# Fitting a minibinder to a bacterial enzyme

The surface our binder covers is mostly helical, with nonpolar side chains set among lysines, serines and a glutamate. It belongs to the bifunctional adenosylcobinamide kinase/adenosylcobinamide-phosphate guanylyltransferase from Bacillaceae. Every structure and outcome here is a model's prediction, untested by experiment.

Target sequence: MMIFVSGGVRSGKSSFAEQVVEGLADDSEQVHYIATSKAVDAEMIERISRHKQDRIALNRDWILWEQPYDIKKLISNFSSSNLILIDCLTILVANELFREGYNWTSEEYGKKLIQQLLSTFYMLNEKCKHIVIVSNELFSSGVASDKGSYMYMYVLGNLHQAIVQACDEAYFVQFGIPQLMKSKNEMRELR

Starting binder, 64 residues: MLFPKKEDGNYTLEDVELDLQVAEDWLDWVIENDVSDEDVEFAIKKAKESIEWAKEELEEIKKR

Predicted structure:
């Protein structure tokens, strides 16, 4: 399954995504945490260490990957019994779009990046048991007058639309409260 | 699957392009990495499936 979790800054979206992954994983299944931040802080390390401790109690395995971009490189480390948590798409897009030596003002580059990231998520979803993607809610309260902000919102906005269309479940988290925004089961009668 | 069959069959050329990109990415992944024999077989199978999806999507587009 592919699951999409969105919310604002400090919404509790990361903690909820971790709970979703824990609820989907069987006792012996390994969880991979992909941190896309270039600087993994002590709070994130501590949070992941608690999951490692819970893994021992629940016979579950957690592995941390520090991967700011090129997450496709990790695919050879994964199997059909693995669950993947990507935290987060927002930072991943910034890291990919604004790589040193790349032309982020190019619309062709922006469109290519959208396809490359969607292809990567497709590959992960096929190779792995479940993937959970965390992203920030798209919010703009100012004028998008600079080219960098425009291109970032263009790439991220297109990715959000495509992921929500493809995912099995989508959640919006606000004030620590998750809302189910999409489920493929809503289009089917439950038995 | 990330990109399931559309209920209305209303595919776009972008859908075709993405499925071809996925097929190419599976093959590039095998070429660029030292992967196991099982992973080679898996990637070839997935690349072929993505090509078949692209063909089906293109046929639906051509009917319009």
């Amino acid at each position: 399954m592919m699951i999409f979790v969105s919310g604002g800054v400090r919404s509790g979206k990361s903690s909820f995504a971790e709970q979703v992954v824990e609820g989907l994983a069987d006792d012996s299944e390994q969880v991979h945490y992909i941190a896309t931040s270039k600087a993994v802080d002590a709070e994130m390390i501590e949070r992941i260490s608690r999951h490692k401790q819970d893994r021992i109690a629940l016979n579950r395995d957690w592995i941390l990957w520090e991967q700011p971009y090129d997450i496709k490189k990790l695919i050879s480390n994964f199997s059909s019994s693995n669950l993947i948590l990507i935290d987060c798409l927002t930072i991943l897009v910034a890291n990919e779009l604004f790589r040193e030596g790349y032309n982020w003002t190019s619309e062709e580059y922006g469109k290519k990046l959208i396809q490359q990231l969607l292809s990567t998520f497709y590959m992960l979803n096929e190779k792995c048991k479940h993937i959970v993607i965390v992203s920030n809610e798209l919010f703009s309260s100012g004028v998008a007058s600079d080219k960098g902000s425009y291109m970032y919102m263009y790439v991220l906005g297109n990715l959000h639309q495509a992921i929500v269309q493809a995912c099995d479940e989508a959640y919006f988290v606000q004030f620590g409260i998750p809302q189910l925004m999409k489920s493929k089961n809503e289009m089917r009668e439950l038995r | 699957m990330l990109f399931p069959k559309k209920e209305d069959g209303n595919y776009t050329l972008e859908d075709v392009e993405l499925d071809l990109q996925v097929a190419e990415d599976w093959l590039d992944w095998v070429i660029e990495n030292d992967v196991s024999d099982e992973d080679v077989e898996f990637a070839i199978k997935k690349a072929k499936e993505s090509i078949e999806w692209a063909k089906e999507e293109l046929e639906e587009i051509k009917k319009r």

The binder's first helix lays L18, V22, D25, W26 and W29 across this surface. Its second helix reaches the target's E126 and K127, while its opening loop rests near the target's Y122 and A166. Each step mutates the working design, the best so far, and is judged against it.

## Step 1: D25Q

Plainly put, does D25Q help or harm binding?

Prediction: It harms binding severely. The binder's D25 forms a salt bridge with the target's K72, hydrogen-bonds to its S119 and rests against its M123. With neutral glutamine, the model finds no reliable placement for the binder, which suggests that the charge matters. D25 stays.

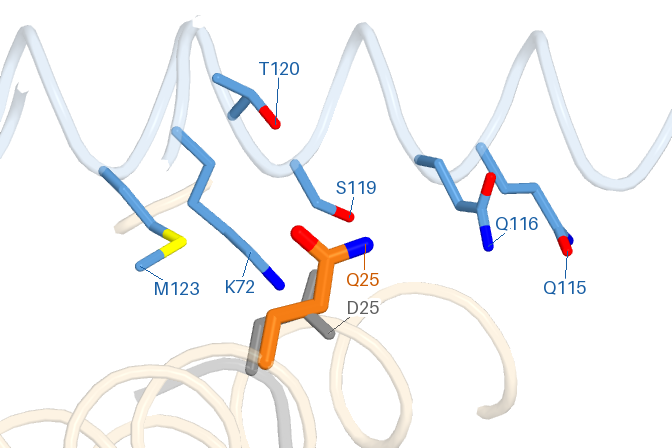
D25Q near the target's K72, S119 and M123, with the old side chain gray, the new one orange and target residues blue. These views use one predicted model apiece and draw its polar contacts as dashes; some don't hold up in repeat predictions, and the text doesn't count them.

## Step 2: E41K

What happens to binding when the second helix carries E41K?

Prediction: Binding probably improves. The mutation reverses a charge, but neither side chain stays in touch with the target, so contacts do not explain the gain. E41K enters the working design.

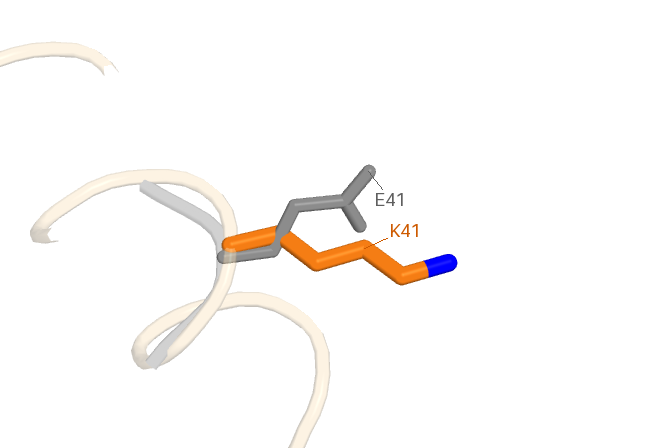
E41K, with no target residue close enough to draw.

## Step 3: F3R

Should we expect F3R, in the opening loop, to leave binding intact or change it?

Prediction: Change it, for the better. In the working design, phenylalanine lies against the target's M2, Y122 and A166; arginine keeps only Y122. Perhaps a long side chain with a charged tip suits this spot, though contacts alone do not show why. We carry F3R forward.

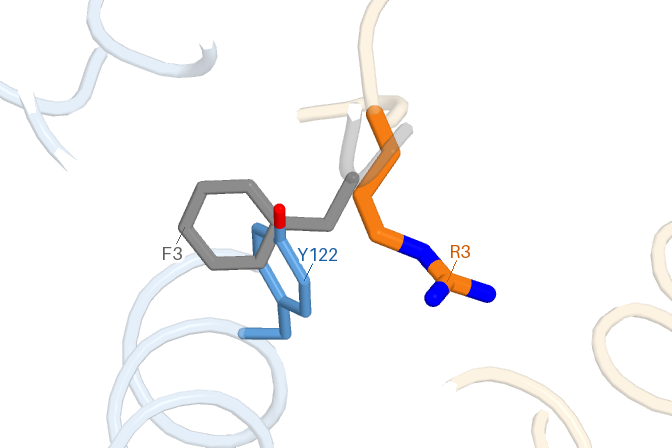
F3R beside the target's Y122, with the old binder laid onto the new pose.

## Step 4: E14D

Does E14D help binding or harm it?

Prediction: Neither, really. E14, in the first helix, only grazes the target's Q115. The shorter aspartate keeps the charge and makes a backbone hydrogen bond to Q115, with no evident benefit. We keep E14.

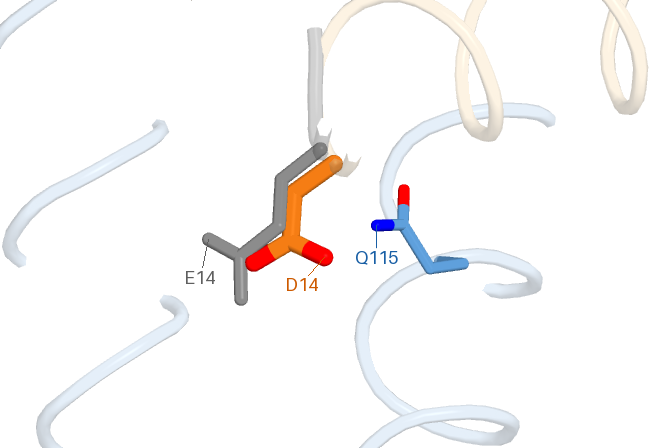
E14D beside the target's Q115.

## Step 5: M1L, L2I and E14D

What happens when the binder carries M1L, L2I and E14D together?

Prediction: Binding probably stays level. The first loop residue skims the target either way, and the second loses a faint contact with the target's E126. The binder's D14 now forms a salt bridge with the target's K111, yet the set brings no net gain and is dropped.

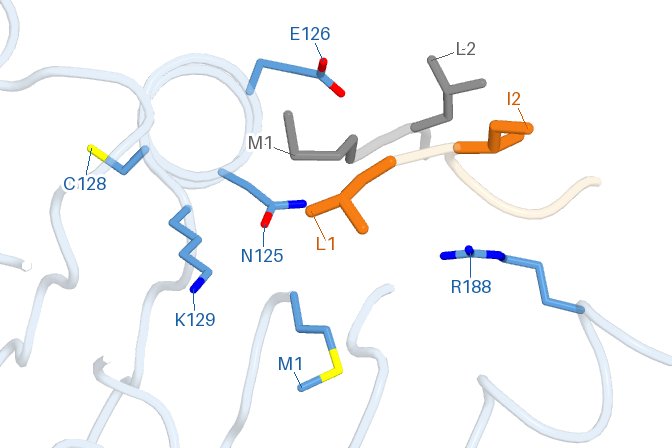
M1L and L2I near the target's M1, N125 and E126.

## Step 6: R3F, L18I and W29F

Should R3F, L18I and W29F leave binding intact, or change it?

Prediction: Leave it intact. Binder position 3 loses the target's Y122 and position 18 loses its L118, while the smaller ring at 29 still covers its I75, S76 and K127. New hydrogen bonds from the binder's E17, Q21 and N33 may offset the losses. The working design is unchanged.

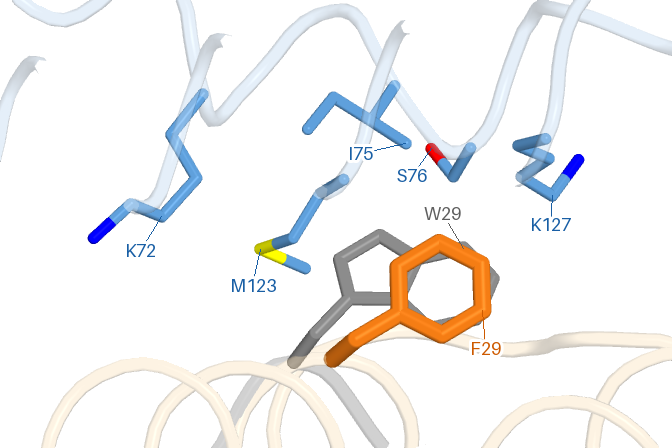
W29F among the target's I75, S76 and K127.

## Step 7: D25A

Is D25A a help or a harm to binding?

Prediction: A large harm. Alanine has no carboxylate to pair with the target's K72 or accept a hydrogen bond from its S119, and it hardly reaches M123 there. Extra packing by the binder's Q21 and W29 does not compensate. We retain aspartate.

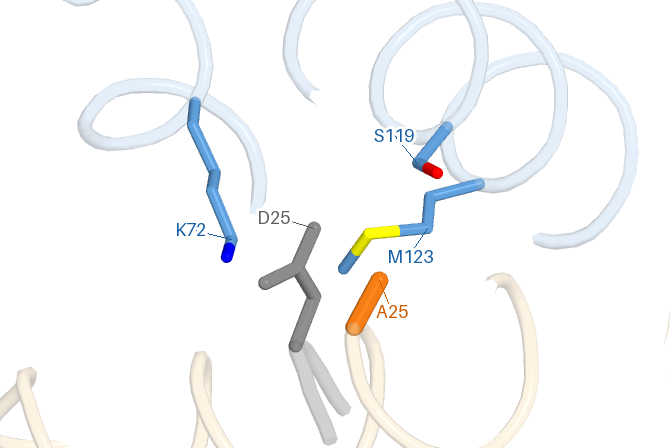
D25A facing the target's K72, S119 and M123.

## Step 8: L18N, Q21T and W26I

What becomes of binding with L18N, Q21T and W26I in the first helix?

Prediction: It probably deteriorates sharply. Beforehand, L18 nestles against the target's Q115, L118 and Y122, W26 covers its M123 and K127, and Q21 makes only glancing contact. Afterward, no convincing bound arrangement emerges. Lost nonpolar packing is a plausible cause, but we cannot single out one mutation. All are discarded.

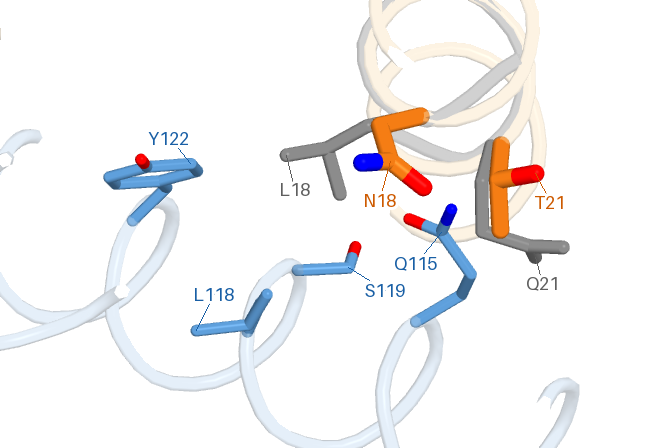
L18N and Q21T laid onto the earlier pose, near the target's Q115, L118, S119 and Y122.

## Step 9: P4F

Would you expect P4F to preserve binding or alter it?

Prediction: Preserve it. The loop proline rests on the target's A166, whereas phenylalanine finds no lasting partner. Meanwhile the target's E126 trades its salt bridge with the binder's K46 for one with R3, and gains a hydrogen bond from W26. These exchanges may balance out. P4 stays.

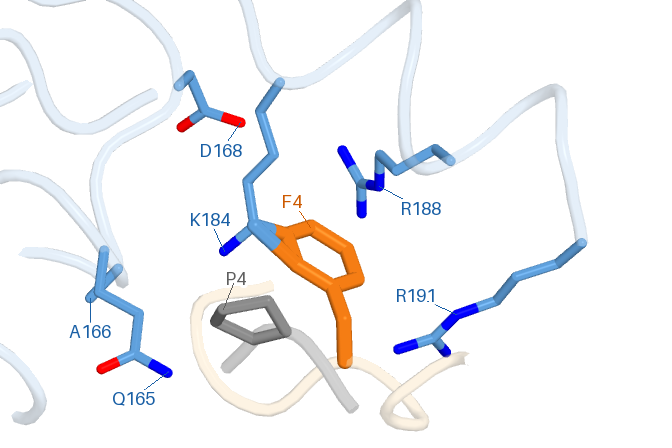
P4F near the target's Q165, A166 and D168.

## Step 10: M1E, L2R and W29L

Taken together, do M1E, L2R and W29L help or harm binding?

Prediction: They help. The loop positions have little contact before or after. Leucine at 29 gives up the target's K127 but holds its I75 and S76, and the binder's N33 now leans on S76 and hydrogen-bonds to it. The smaller side chain may let this helix end settle, though no mutation can take sole credit. All three join the working design.

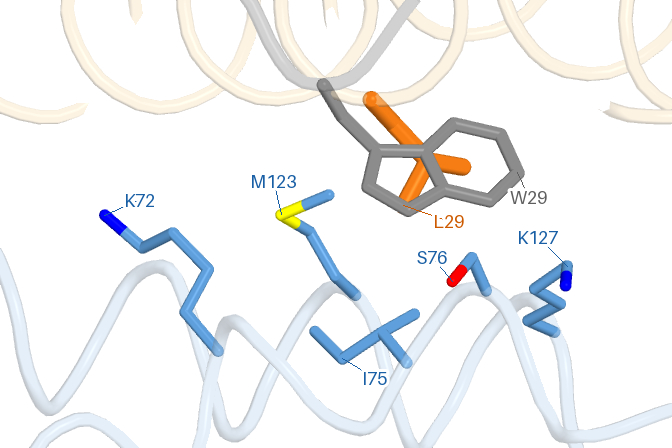
W29L beside the target's I75, S76 and K127.

## Step 11: D25Q

What happens when this new working design carries D25Q?

Prediction: Binding probably deteriorates a great deal. Glutamine preserves the hydrogen bond to the target's S119 and the packing against its M123, but loses hold of K72. That points to the salt bridge as the contribution an amide cannot replace. D25 remains.

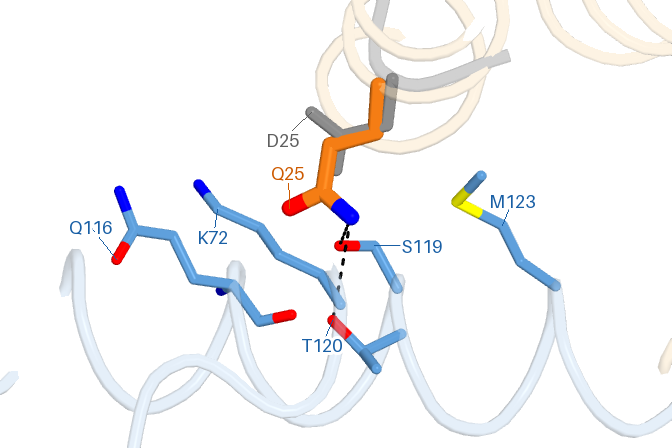
D25Q with the target's K72, S119 and M123.

## Step 12: R2Q, D25I and K46Y

Should we expect binding to hold steady or change with R2Q, D25I and K46Y?

Prediction: Change, much for the worse. R2 only brushes the target, but D25 and K46 form salt bridges with its K72 and E126, respectively. The variant cannot be placed with confidence, plausibly because uncharged replacements break those pairs. We set it aside.

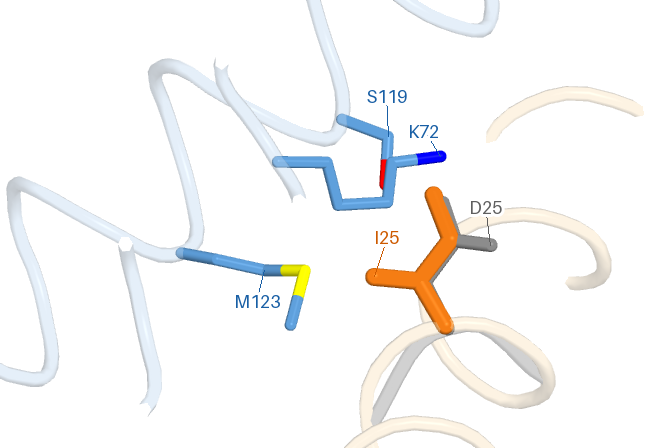
D25I laid onto the earlier pose, by the target's K72, S119 and M123.

## Step 13: K5E

Simply put, does K5E help or harm binding?

Prediction: Neither. The loop lysine has no stable target contact, and glutamate merely skims the target's Q165. A new backbone hydrogen bond between the binder's E1 and the target's E126 brings no clear advantage. We keep K5.

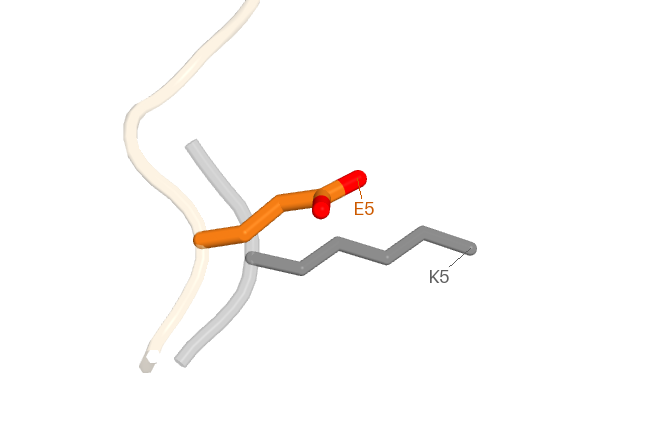
K5E, with no target residue near enough to show.

## Step 14: W26H

How does binding respond when the first helix carries W26H?

Prediction: It probably weakens greatly. Tryptophan spans the target's M123, E126 and K127. Histidine keeps M123 and hydrogen-bonds to E126, but the binder shifts, losing its N33 hydrogen bond and its D39 and K46 salt bridges. The larger ring seems to keep the binder seated, and it stays.

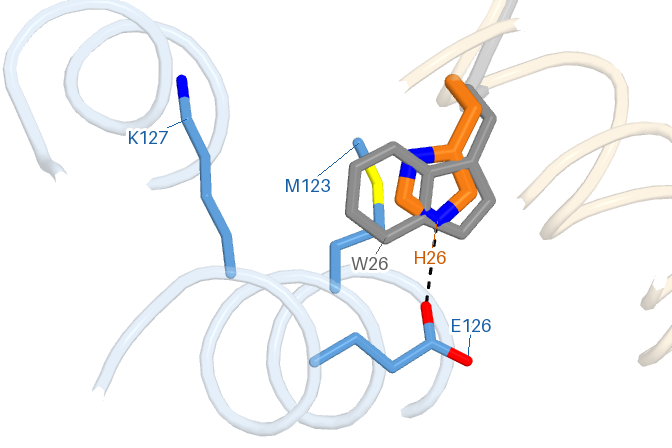
W26H against the target's M123, E126 and K127.

## Step 15: R3D

Will R3D leave binding as it is, or change it?

Prediction: Change it, far for the worse. Arginine lies along the target's Y122; with aspartate, the model settles on no dependable complex. Aspartate offers less packing surface than arginine or phenylalanine, and the target's E126 may repel it. We retain R3.

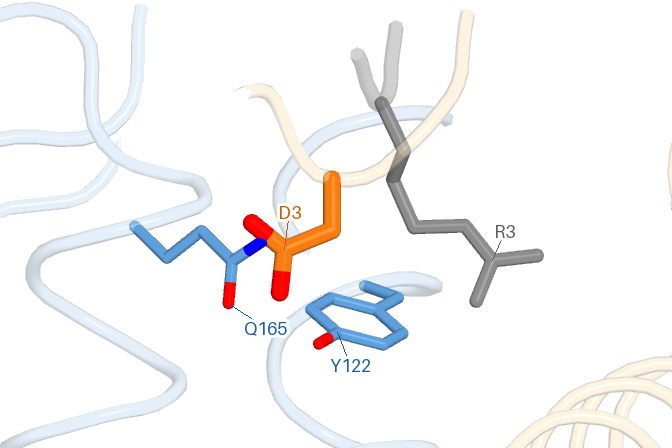
R3D laid onto the earlier pose, near the target's Y122 and Q165.

## Step 16: L18P, Q21V and L29M

Do L18P, Q21V and L29M help or harm binding?

Prediction: They harm it badly. Proline at 18 loses the target's L118 and Y122, position 21 remains marginal, and methionine at 29 adds contact with the target's M123. Proline, which disrupts helical backbone hydrogen bonding, is the likeliest cause, although it is not tested alone. None is kept.

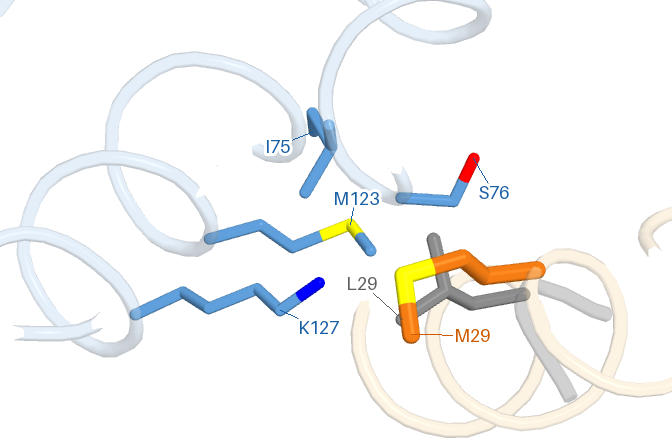
L29M among the target's I75, S76 and M123.

## Step 17: K46Y

What happens to binding with K46Y alone?

Prediction: It probably deteriorates steeply. From the second helix, lysine lies against the target's E126 and pairs with its charge. Tyrosine is neutral and bulkier, and either feature may explain why no trustworthy placement appears. K46 stays.

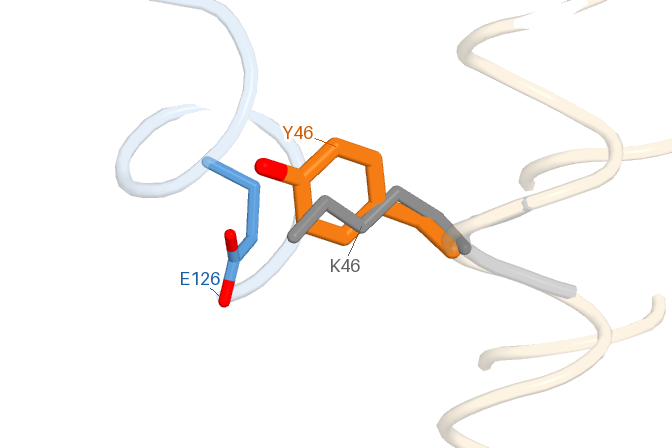
K46Y laid onto the earlier pose, beside the target's E126.

## The resulting design

The best design is the one from step 10, carrying M1E, L2R, F3R, W29L and E41K. It is predicted to bind far better than the start, and its interface is modelled with confidence.

Final sequence: ERRPKKEDGNYTLEDVELDLQVAEDWLDLVIENDVSDEDVKFAIKKAKESIEWAKEELEEIKKR

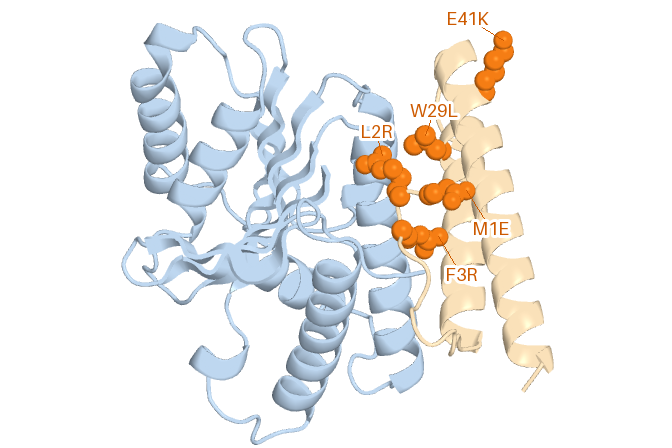
The final complex, with the target pale blue, the binder pale orange and side chains that differ from the start as orange spheres.

## What does this target want from a binder?

The predictions favor nonpolar packing flanked by matched charges. On the binder, that means aspartate at 25 for the target's K72 and S119, tryptophan at 26 across its M123, E126 and K127, and lysine at 46 for its E126. The binder's V22, D39 and F42 also sit in the interface, but their alternatives are unexplored.

Arginine is the preferred residue of those tried at binder position 3, beside the target's Y122. Evidence from combined mutations, which is less certain, supports leucine or isoleucine at 18 near that same tyrosine, and leucine at 29 against the target's I75 and S76.

The substitutions tried at binder positions 4, 5 and 14 make little predicted difference. The predictions argue against neutral replacements at 25 or 46, a smaller side chain at 26, aspartate at 3 and, more tentatively, asparagine or proline at 18.